# Fitting a helical minibinder to a phage recombinase

The binder covers a surface of loops and short stretches of strand, rich in glycine, alanine, valine and threonine, with a few charged side chains among them. This surface belongs to a predicted RecA/RadA family phage recombinase from Pseudomonas.

Target sequence: MATNYIEDGESLTLIAPAGGVVSGVPLAINTLMVVPLTTAAEGETFAGKPNGVWKLGCTAGLKAGVKVSLKAGALVADGTASSVPFGKLTADEAGGYAPALLIQQ

Starting binder, with 73 residues in three helices: DSEEERRDRRIAEQARRYLRRIFEDFARRGDRRAMEILLSYARYNYRLYRRAGAPAQTEMFLELVRLFERRLQ

Modelled complex:
């Protein structure tokens, strides 16, 4: 094993930024997009996933396979102003929700 | 209303529904600490979007703050 190995990266141990983190509500730490598995106040550690498929709030009409970004807690079309890349939908939006695969930039 | 303003309102509405669902899930489980952290999260984002001049997001987070405060009293 390389001497600089830390962990597999399937779940990350991170510090909650200003505003805290909420389980299931994605956030970006700069360009690192994660979905918290735990809820934590600012300054506390939390477990975050940098991958996986997540059922999230989603704007209407987005189709399976399209690129999506995150804006204010909802999935939006990629390229939307003031949004951060999230990944791609794995199924069509329905009822205001969609499953999205988290893909780092 | 511009097209961008209409789009932002639609985005904010979907985010509101999602965050409210998360809050209700915490409430159903009796997880008061998680509910309080989500309220703090909404307060922070209210200030963030107000400072950024994003009215749809600002109003959405203000609405959530008021709702969550009522539920936690």
């Amino acid at each position: 094993m390389a001497t600089n190995y830390i962990e597999d990266g399937e779940s990350l141990t991170l510090i909650a930024p200003a505003g805290g983190v909420v389980s299931g509500v994605p956030l970006a730490i700069n360009t690192l997009m994660v979905v918290p598995l735990t809820t934590a106040a600012e300054g506390e550690t939390f477990a975050g996933k940098p991958n996986g498929v997540w059922k999230l709030g989603c704007t209407a009409g987005l189709k399976a396979g399209v690129k999506v970004s995150l804006k204010a807690g909802a999935l939006v079309a990629d390229g939307t102003a003031s949004s951060v890349p999230f990944g791609k939908l794995t199924a069509d939006e329905a009822g205001g929700y969609a499953p999205a695969l988290l893909i780092q930039q | 209303d511009s097209e961008e303003e209409r789009r932002d309102r639609r985005i904010a509405e979907q985010a509101r529904r999602y965050l409210r669902r998360i809050f209700e899930d915490f409430a159903r489980r009796g997880d008061r600490r998680a509910m309080e952290i989500l309220l703090s999260y909404a307060r922070y984002n209210y200030r963030l979007y107000r400072r950024a001049g994003a009215p749809a997001q600002t109003e959405m987070f203000l609405e959530l703050v008021r709702l969550f405060e009522r539920r936690l009293q």

At the start, binder helix 1 runs past target Lys71, Thr59 and Tyr97 toward Val22. Helix 2 meets target Ala18, Gly19, Val22, Thr39 and Glu44, and reaches across to target Ala72.

All structures here are computed, and each mutation's effect is inferred from how a model rates the predicted interface, with nothing measured. Each step mutates the running best, and its mutations carry forward only if the variant ranks higher. Residues belong to the binder unless labelled as the target's.

## Step 1: Position 40

Ser40 to Arg, in helix 2, leaves the rank about the same. Serine only grazes target Gly19, and arginine adds a glancing contact with target Ala41. The longer, charged side chain finds no firm partner, and the starting design remains the running best.

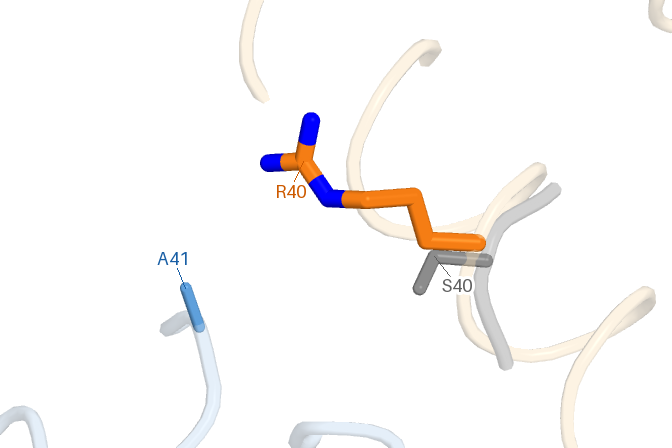
Ser40 to Arg near target Ala41, with the old side chain in gray, the new one in orange and the target in blue. Only one of the repeated predictions is pictured each time, with dashes for its possible hydrogen bonds; the text counts only contacts that most of the models share.

## Step 2: Positions 11, 17 and 34

Ile11 to Trp, Arg17 to Tyr and Ala34 to Thr together rank far lower. In helix 1, tryptophan keeps isoleucine's packing on target Lys71 and Val76 but loses target Thr59, while Tyr17 gives up a faint contact with target Tyr97. Thr34 still meets target Thr39. Neighboring Gln14, Ala15 and Tyr18 each lose a contact, so the bulky indole may displace the helix, though its effect is not isolated.

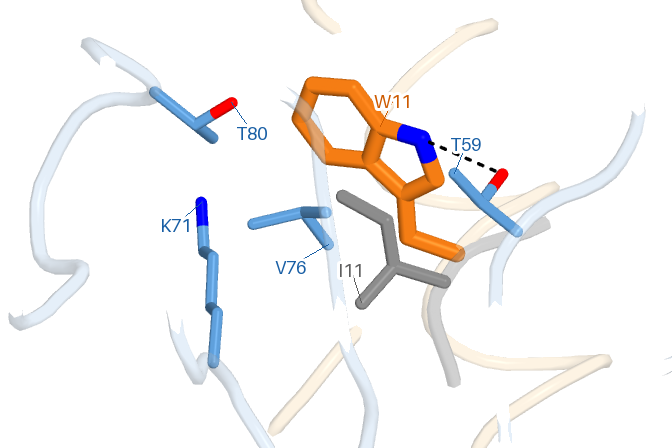
Ile11 to Trp among target Thr59, Lys71, Val76 and Thr80.

## Step 3: Position 57

Gln57 to Leu, in helix 3, ranks higher and becomes the running best. Glutamine merely brushes target Lys71 and Ala72, whereas leucine rests against that alanine, whose methyl group probably suits a nonpolar partner. Phe61 also gains packing there, Tyr49 gains a hydrogen bond to the same residue's backbone, and Arg7 reaches target Thr80. Ile11 and Ala15 each give up a contact.

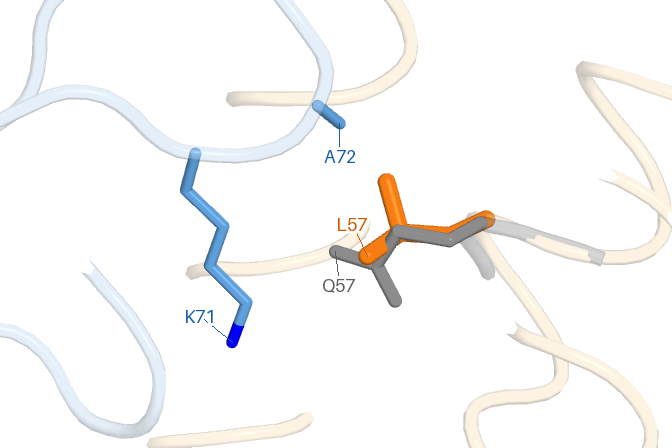
Gln57 to Leu beside target Lys71 and Ala72.

## Step 4: Positions 26, 33 and 61

With Phe26 to Ile, Arg33 to Asp and Phe61 to Asp, the design is far less likely to bind, by the model. Phe26's packing on target Val22, Arg33's salt bridge with target Glu44 and Phe61's packing on target Ala72 all disappear, and the binder shifts. Aspartate is a poor match for either a glutamate or a nonpolar patch, but any of the three mutations could contribute.

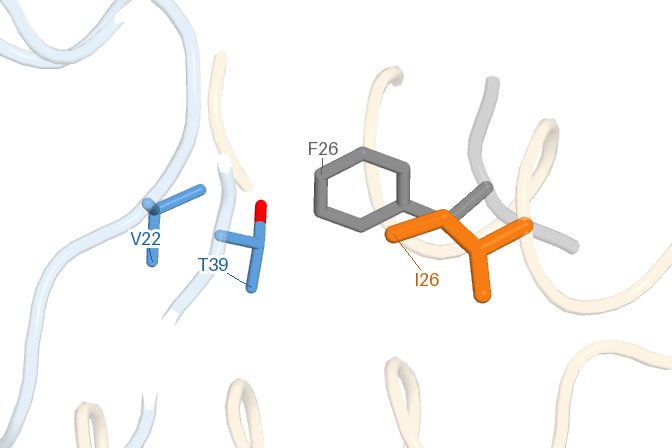
Phe26 to Ile near target Val22 and Thr39.

## Step 5: Position 46

Tyr46 to His makes no appreciable difference to the rank. Neither ring makes lasting contact with the target from this helix 2 position, which probably explains the tolerance. Tyr46 stays.

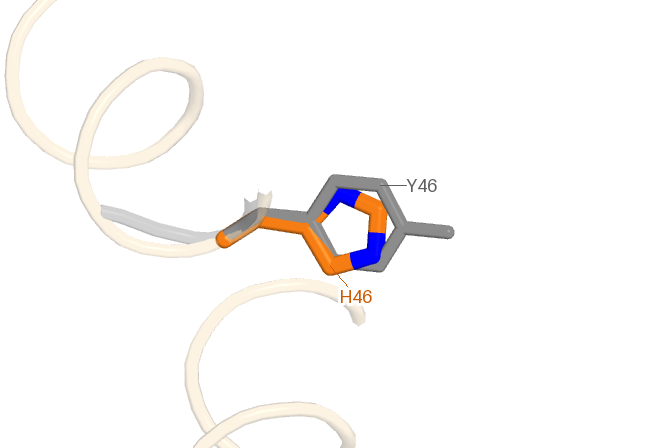
Tyr46 to His, with no target residue close enough to draw.

## Step 6: Position 34

Ala34 to Glu, in helix 2, ranks level with the running best and is set aside. Both residues lie against target Thr39, so there appears to be room for a longer, charged side chain without any reward for it.

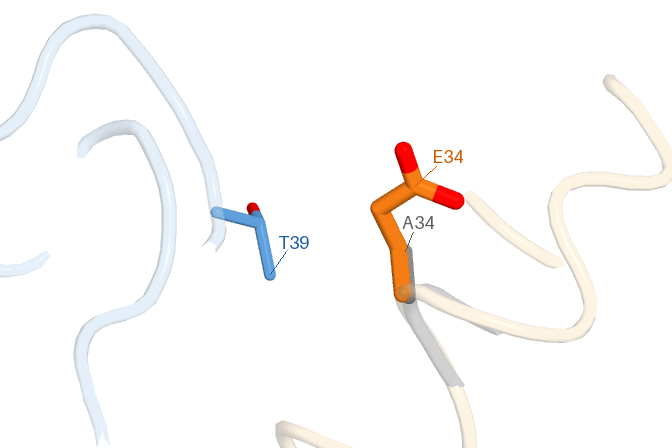
Ala34 to Glu beside target Thr39.

## Step 7: Position 19

Leu19 to Trp, in helix 1, ranks lower. Tryptophan retains leucine's contact with target Val25, adds target Ala72 and Gly73, and hydrogen bonds to that alanine's backbone. However, Tyr18 trades its contacts with target Gly24 and Val25 for target Gly73, and Gln14 leaves target Cys58. The large ring seems to gain its contacts at its neighbors' expense.

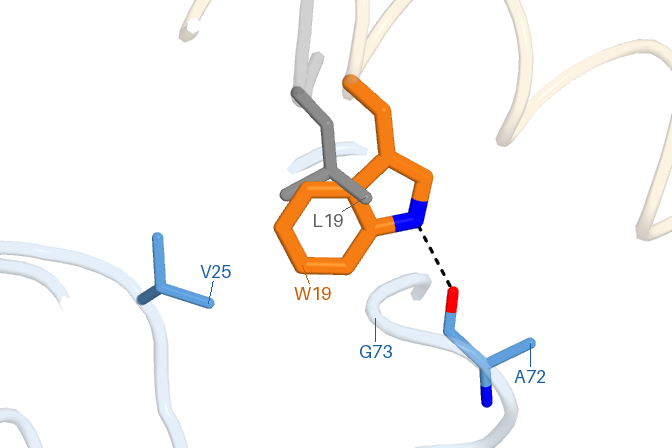
Leu19 to Trp among target Val25, Ala72 and Gly73.

## Step 8: Position 11

The rank holds about steady with Ile11 to Leu. Leucine keeps the packing on target Lys71 and Val76 and adds target Thr59, while Arg7 loses target Thr80 and Tyr18 loses target Val25. Either medium-sized aliphatic residue seems to suit the valine and the lysine's hydrocarbon stem. Ile11 stays.

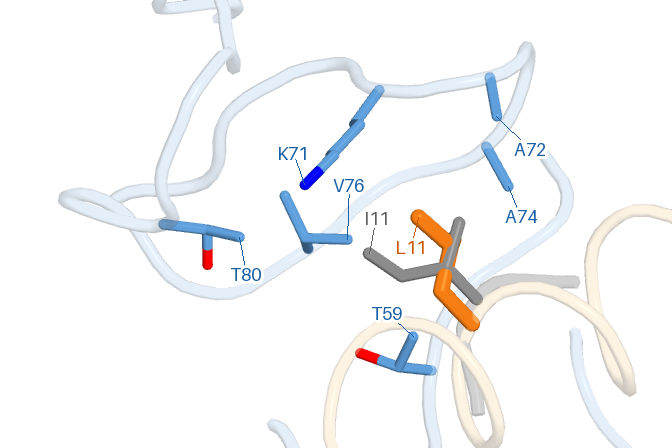
Ile11 to Leu among target Thr59, Lys71, Ala72, Ala74, Val76 and Thr80.

## Step 9: Positions 8, 19 and 26

Asp8 to Ile, Leu19 to Lys and Phe26 to Tyr, all in helix 1, rank far lower. The original residues supply a salt bridge to target Lys71 and packing on target Val25 and Val22. The variant cannot be placed reliably, so its contacts are unknown. Removing a charge pair while bringing polar groups to two valines is a plausible cause.

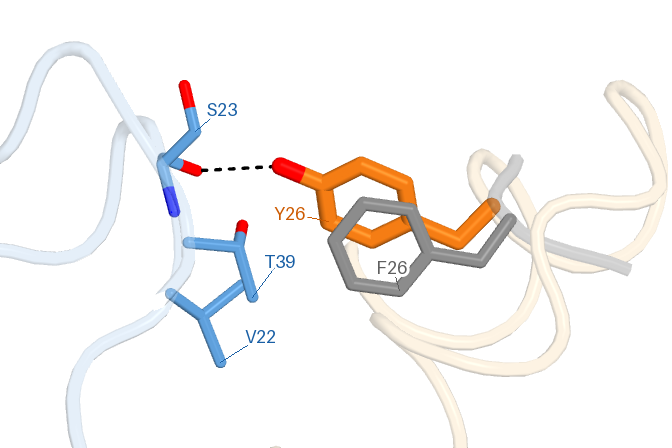
Phe26 to Tyr near target Val22, Ser23 and Thr39.

## Step 10: Position 14

Gln14 to Val makes the design more likely to bind, by the model, and joins Leu57 in the running best. Glutamine lies against target Cys58, whereas valine spans target Gly57, Cys58 and Thr59. A compact, branched, nonpolar side chain apparently seats this part of helix 1 better, even though Tyr18 loses its packing on target Val25.

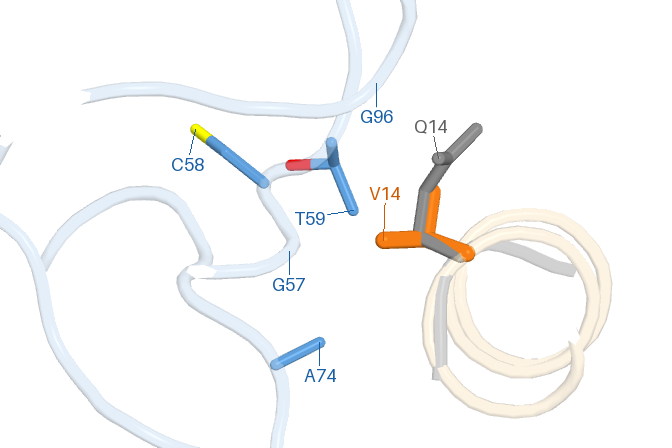
Gln14 to Val among target Gly57, Cys58, Thr59, Ala74 and Gly96.

## Step 11: Positions 10, 15 and 38

Arg10 to His, Ala15 to Ile and Leu38 to Gly leave the rank essentially unchanged. Where the old residues make only faint contacts, His10 meets target Thr59 and hydrogen bonds to the backbone of target Ala60, and Ile15 meets target Gly73. Gly38 surrenders most of leucine's contact with target Val22, and Phe61 leaves target Ala72. Gains and losses may cancel, and none of these mutations is kept.

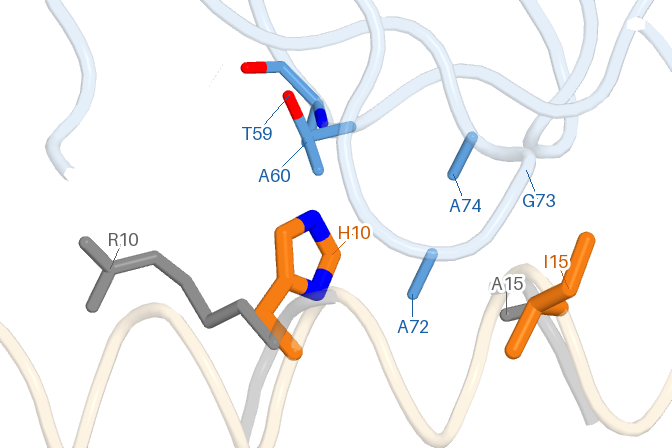
Ala15 to Ile and Arg10 to His near target Thr59, Ala60, Ala72, Gly73 and Ala74.

## Step 12: Positions 7, 15 and 18

Arg7 to Glu, Ala15 to Val and Tyr18 to Asn rank higher, and all three helix 1 mutations carry forward. Val15 firms up a faint contact with target Ala72. Asn18 packs against and hydrogen bonds to target Tyr97, giving up tyrosine's contacts with target Gly24, Leu56 and Gly57. Leu19 and Tyr41 also release target Val25.

Glu7 only skims target Thr80, where arginine rests firmly, but nearby Glu4 gains a salt bridge with target Lys71. A more acidic helix end may suit that lysine, although no single mutation can take the credit.

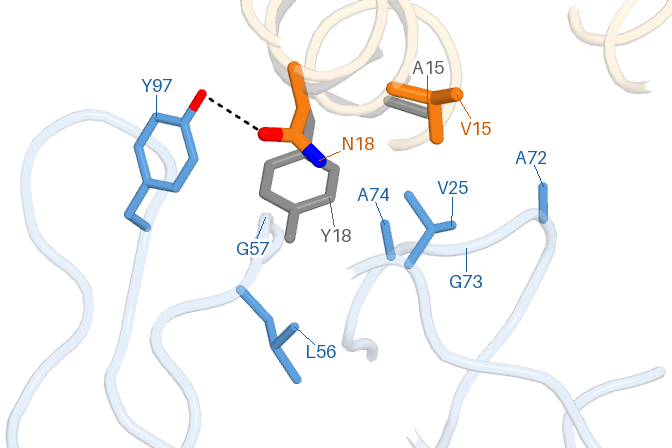
Tyr18 to Asn and Ala15 to Val near target Val25, Leu56, Gly57, Ala72 and Tyr97.

## Step 13: Position 18

After Asn18 to Gly, the design is about as likely to bind, by the model. Glycine scarcely reaches target Tyr97, and the hydrogen bonds to it from both Asn18 and Arg21 vanish. Those bonds therefore seem to contribute little. The running best keeps Asn18.

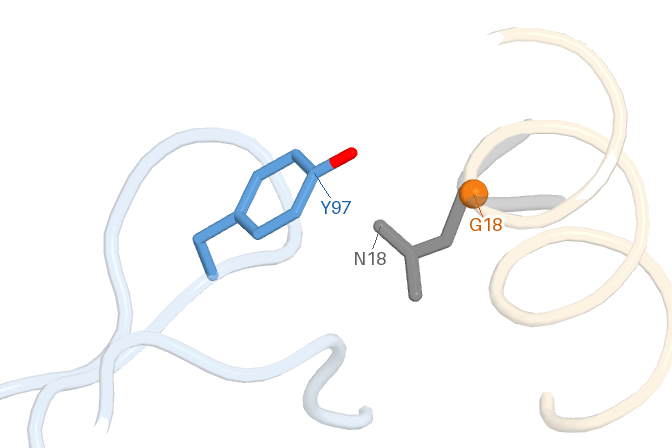
Asn18 to Gly beside target Tyr97.

## Step 14: Position 51

Arg51 to Ala, in helix 2, ranks about the same and is not kept. Neither residue has a stable target contact. Elsewhere, Arg17 loses its hydrogen bond to the backbone of target Gly95, at no evident cost.

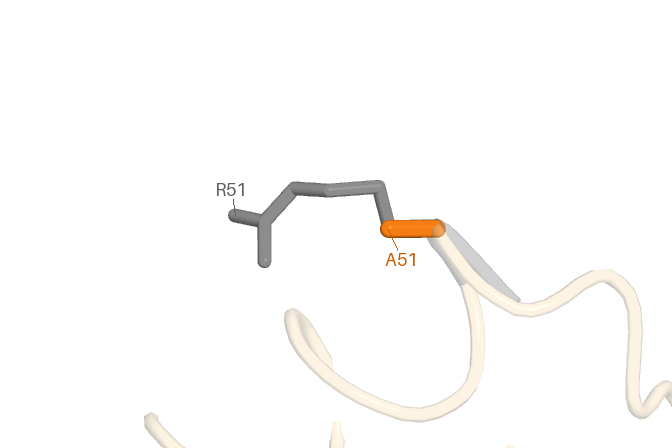
Arg51 to Ala, with no target residue close enough to draw.

## Step 15: Positions 6, 40 and 48

Arg6 to Glu, Ser40 to Ala and Leu48 to Arg roughly tie with the running best, which stands. Positions 6 and 48 hold no consistent target contact before or after, and position 40 still just grazes target Gly19. Changes of charge away from the interface appear to be tolerated.

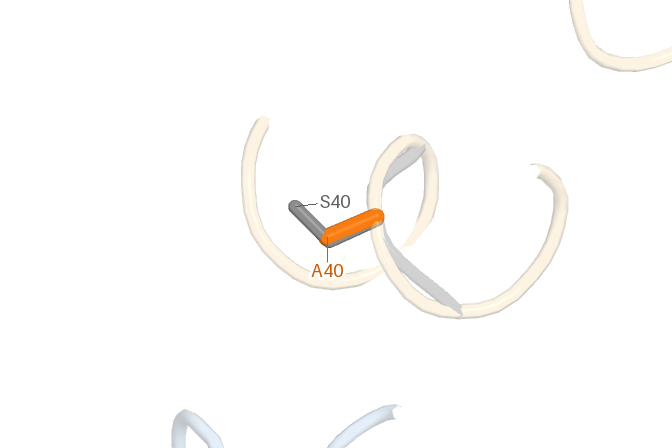
Ser40 to Ala, with no target residue near enough to show.

## Step 16: Positions 37, 41 and 57

Ile37 to Ala, Tyr41 to Ile and Leu57 to Glu send the rank far lower. In helix 2, alanine loses isoleucine's packing across target Thr39, Ala40 and Ala41, while Ile41 keeps target Val22 and adds target Gly20 and Val21. Glu57 exchanges packing on target Ala72 for a salt bridge with target Lys71, and Glu4 loses its own bridge to that lysine. The lost nonpolar packing probably outweighs the new contacts, in keeping with step 3.

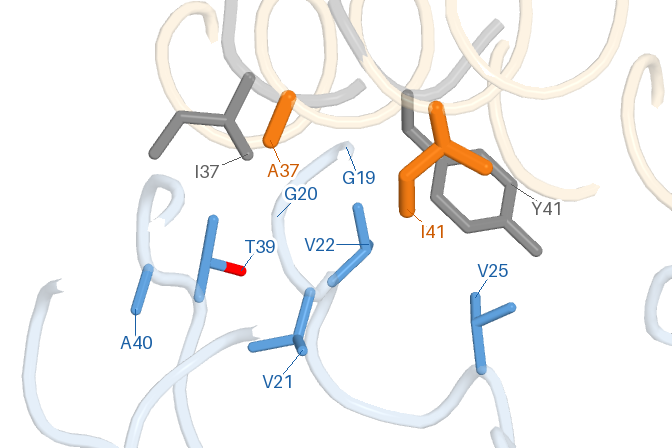
Tyr41 to Ile and Ile37 to Ala near target Gly19, Gly20, Val21, Val22, Thr39 and Ala40.

## Step 17: Positions 4, 15 and 26

With Glu4 to Met, Val15 to Leu and Phe26 to Arg, the design is less likely to bind, by the model. Methionine cannot form the salt bridge with target Lys71, and Arg26 leaves target Val22, only brushing target Ser23 and Thr39. Leu15 extends from target Ala72 onto target Gly73 and Ala74, but this apparently fails to offset the lost charge pair and aromatic packing.

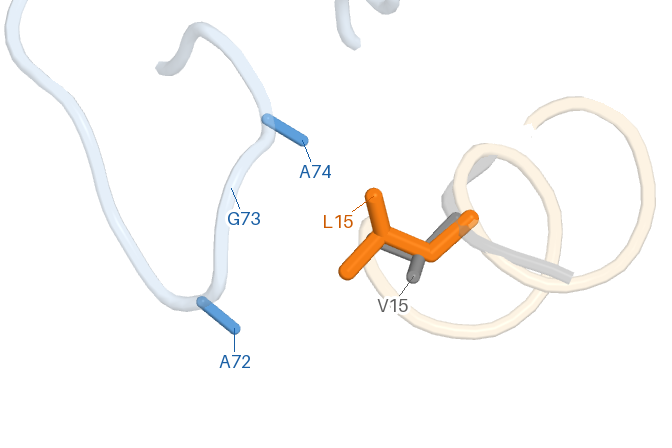
Val15 to Leu beside target Ala72, Gly73 and Ala74.

## Step 18: Positions 8, 22 and 44

The combination of Asp8 to Tyr, Ile22 to Tyr and Tyr44 to Leu ranks far lower. Tyr8 replaces the salt bridge to target Lys71 with a hydrogen bond and packing, and Glu4's bridge goes too. Tyr22 turns a slight contact with target Val25 into packing and hydrogen bonds to the backbone of target Gly24. Leu44, like tyrosine, covers target Ala18 and Gly19. Leaving the lysine without its acidic partners is a likely cause, though not an isolated one.

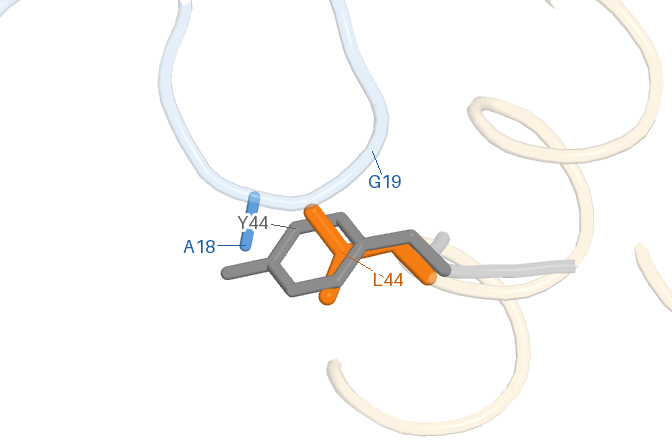
Tyr44 to Leu beside target Ala18 and Gly19.

## Step 19: Position 49

Tyr49 to Gln, in helix 2, hardly moves the rank and is not kept. Glutamine loses tyrosine's packing and backbone hydrogen bond at target Ala72, while Val15 and Ala34 also lose packing. The contacts do not explain why this costs so little.

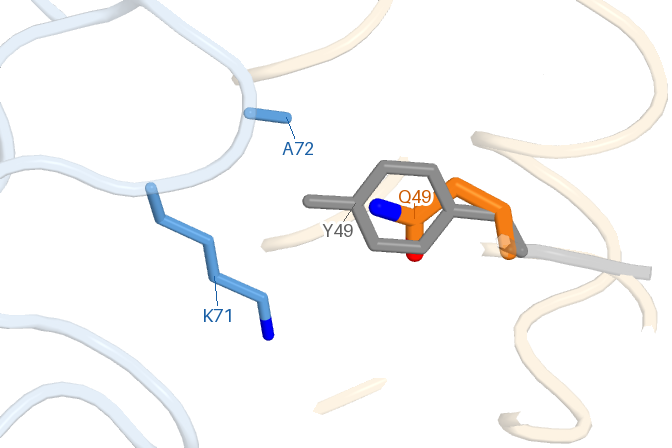
Tyr49 to Gln near target Lys71 and Ala72.

## What this target wants from a binder

The best design overall comes from step 12 and ranks far higher than the start, with a confidently predicted interface. It carries Arg7 to Glu, Gln14 to Val, Ala15 to Val, Tyr18 to Asn and Gln57 to Leu.

Final sequence: DSEEEREDRRIAEVVRRNLRRIFEDFARRGDRRAMEILLSYARYNYRLYRRAGAPALTEMFLELVRLFERRLQ

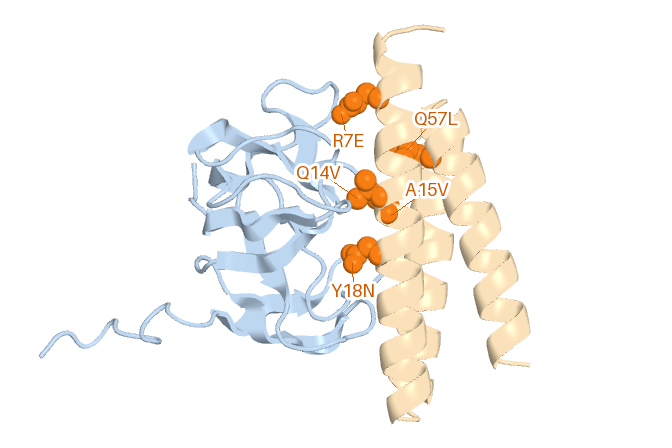
The final complex, with the target in pale blue, the binder in pale orange and side chains that differ from the start as orange spheres.

The predictions most clearly favor aliphatic side chains against the target's small residues: valine at position 14 on target Gly57, Cys58 and Thr59, and leucine at position 57 on target Ala72. Each raises the rank alone. At position 11, isoleucine and leucine serve about equally against target Lys71 and Val76.

Less certainly, because the evidence comes from combined mutations, they favor acidic residues at positions 4 and 8 for target Lys71, arginine at 33 for target Glu44, phenylalanine at 26 on target Val22, and isoleucine at 37 across target Thr39 to Ala41. Positions 6, 34, 40, 46, 48, 49 and 51 each tolerate a substitution, and position 18 does about as well with glycine as with asparagine.

The predictions disfavor tryptophan at position 19, and possibly at 11, along with combinations that remove charge partners or put charged side chains on the nonpolar patches. They favor a close fit that preserves these interactions over simply adding contacts.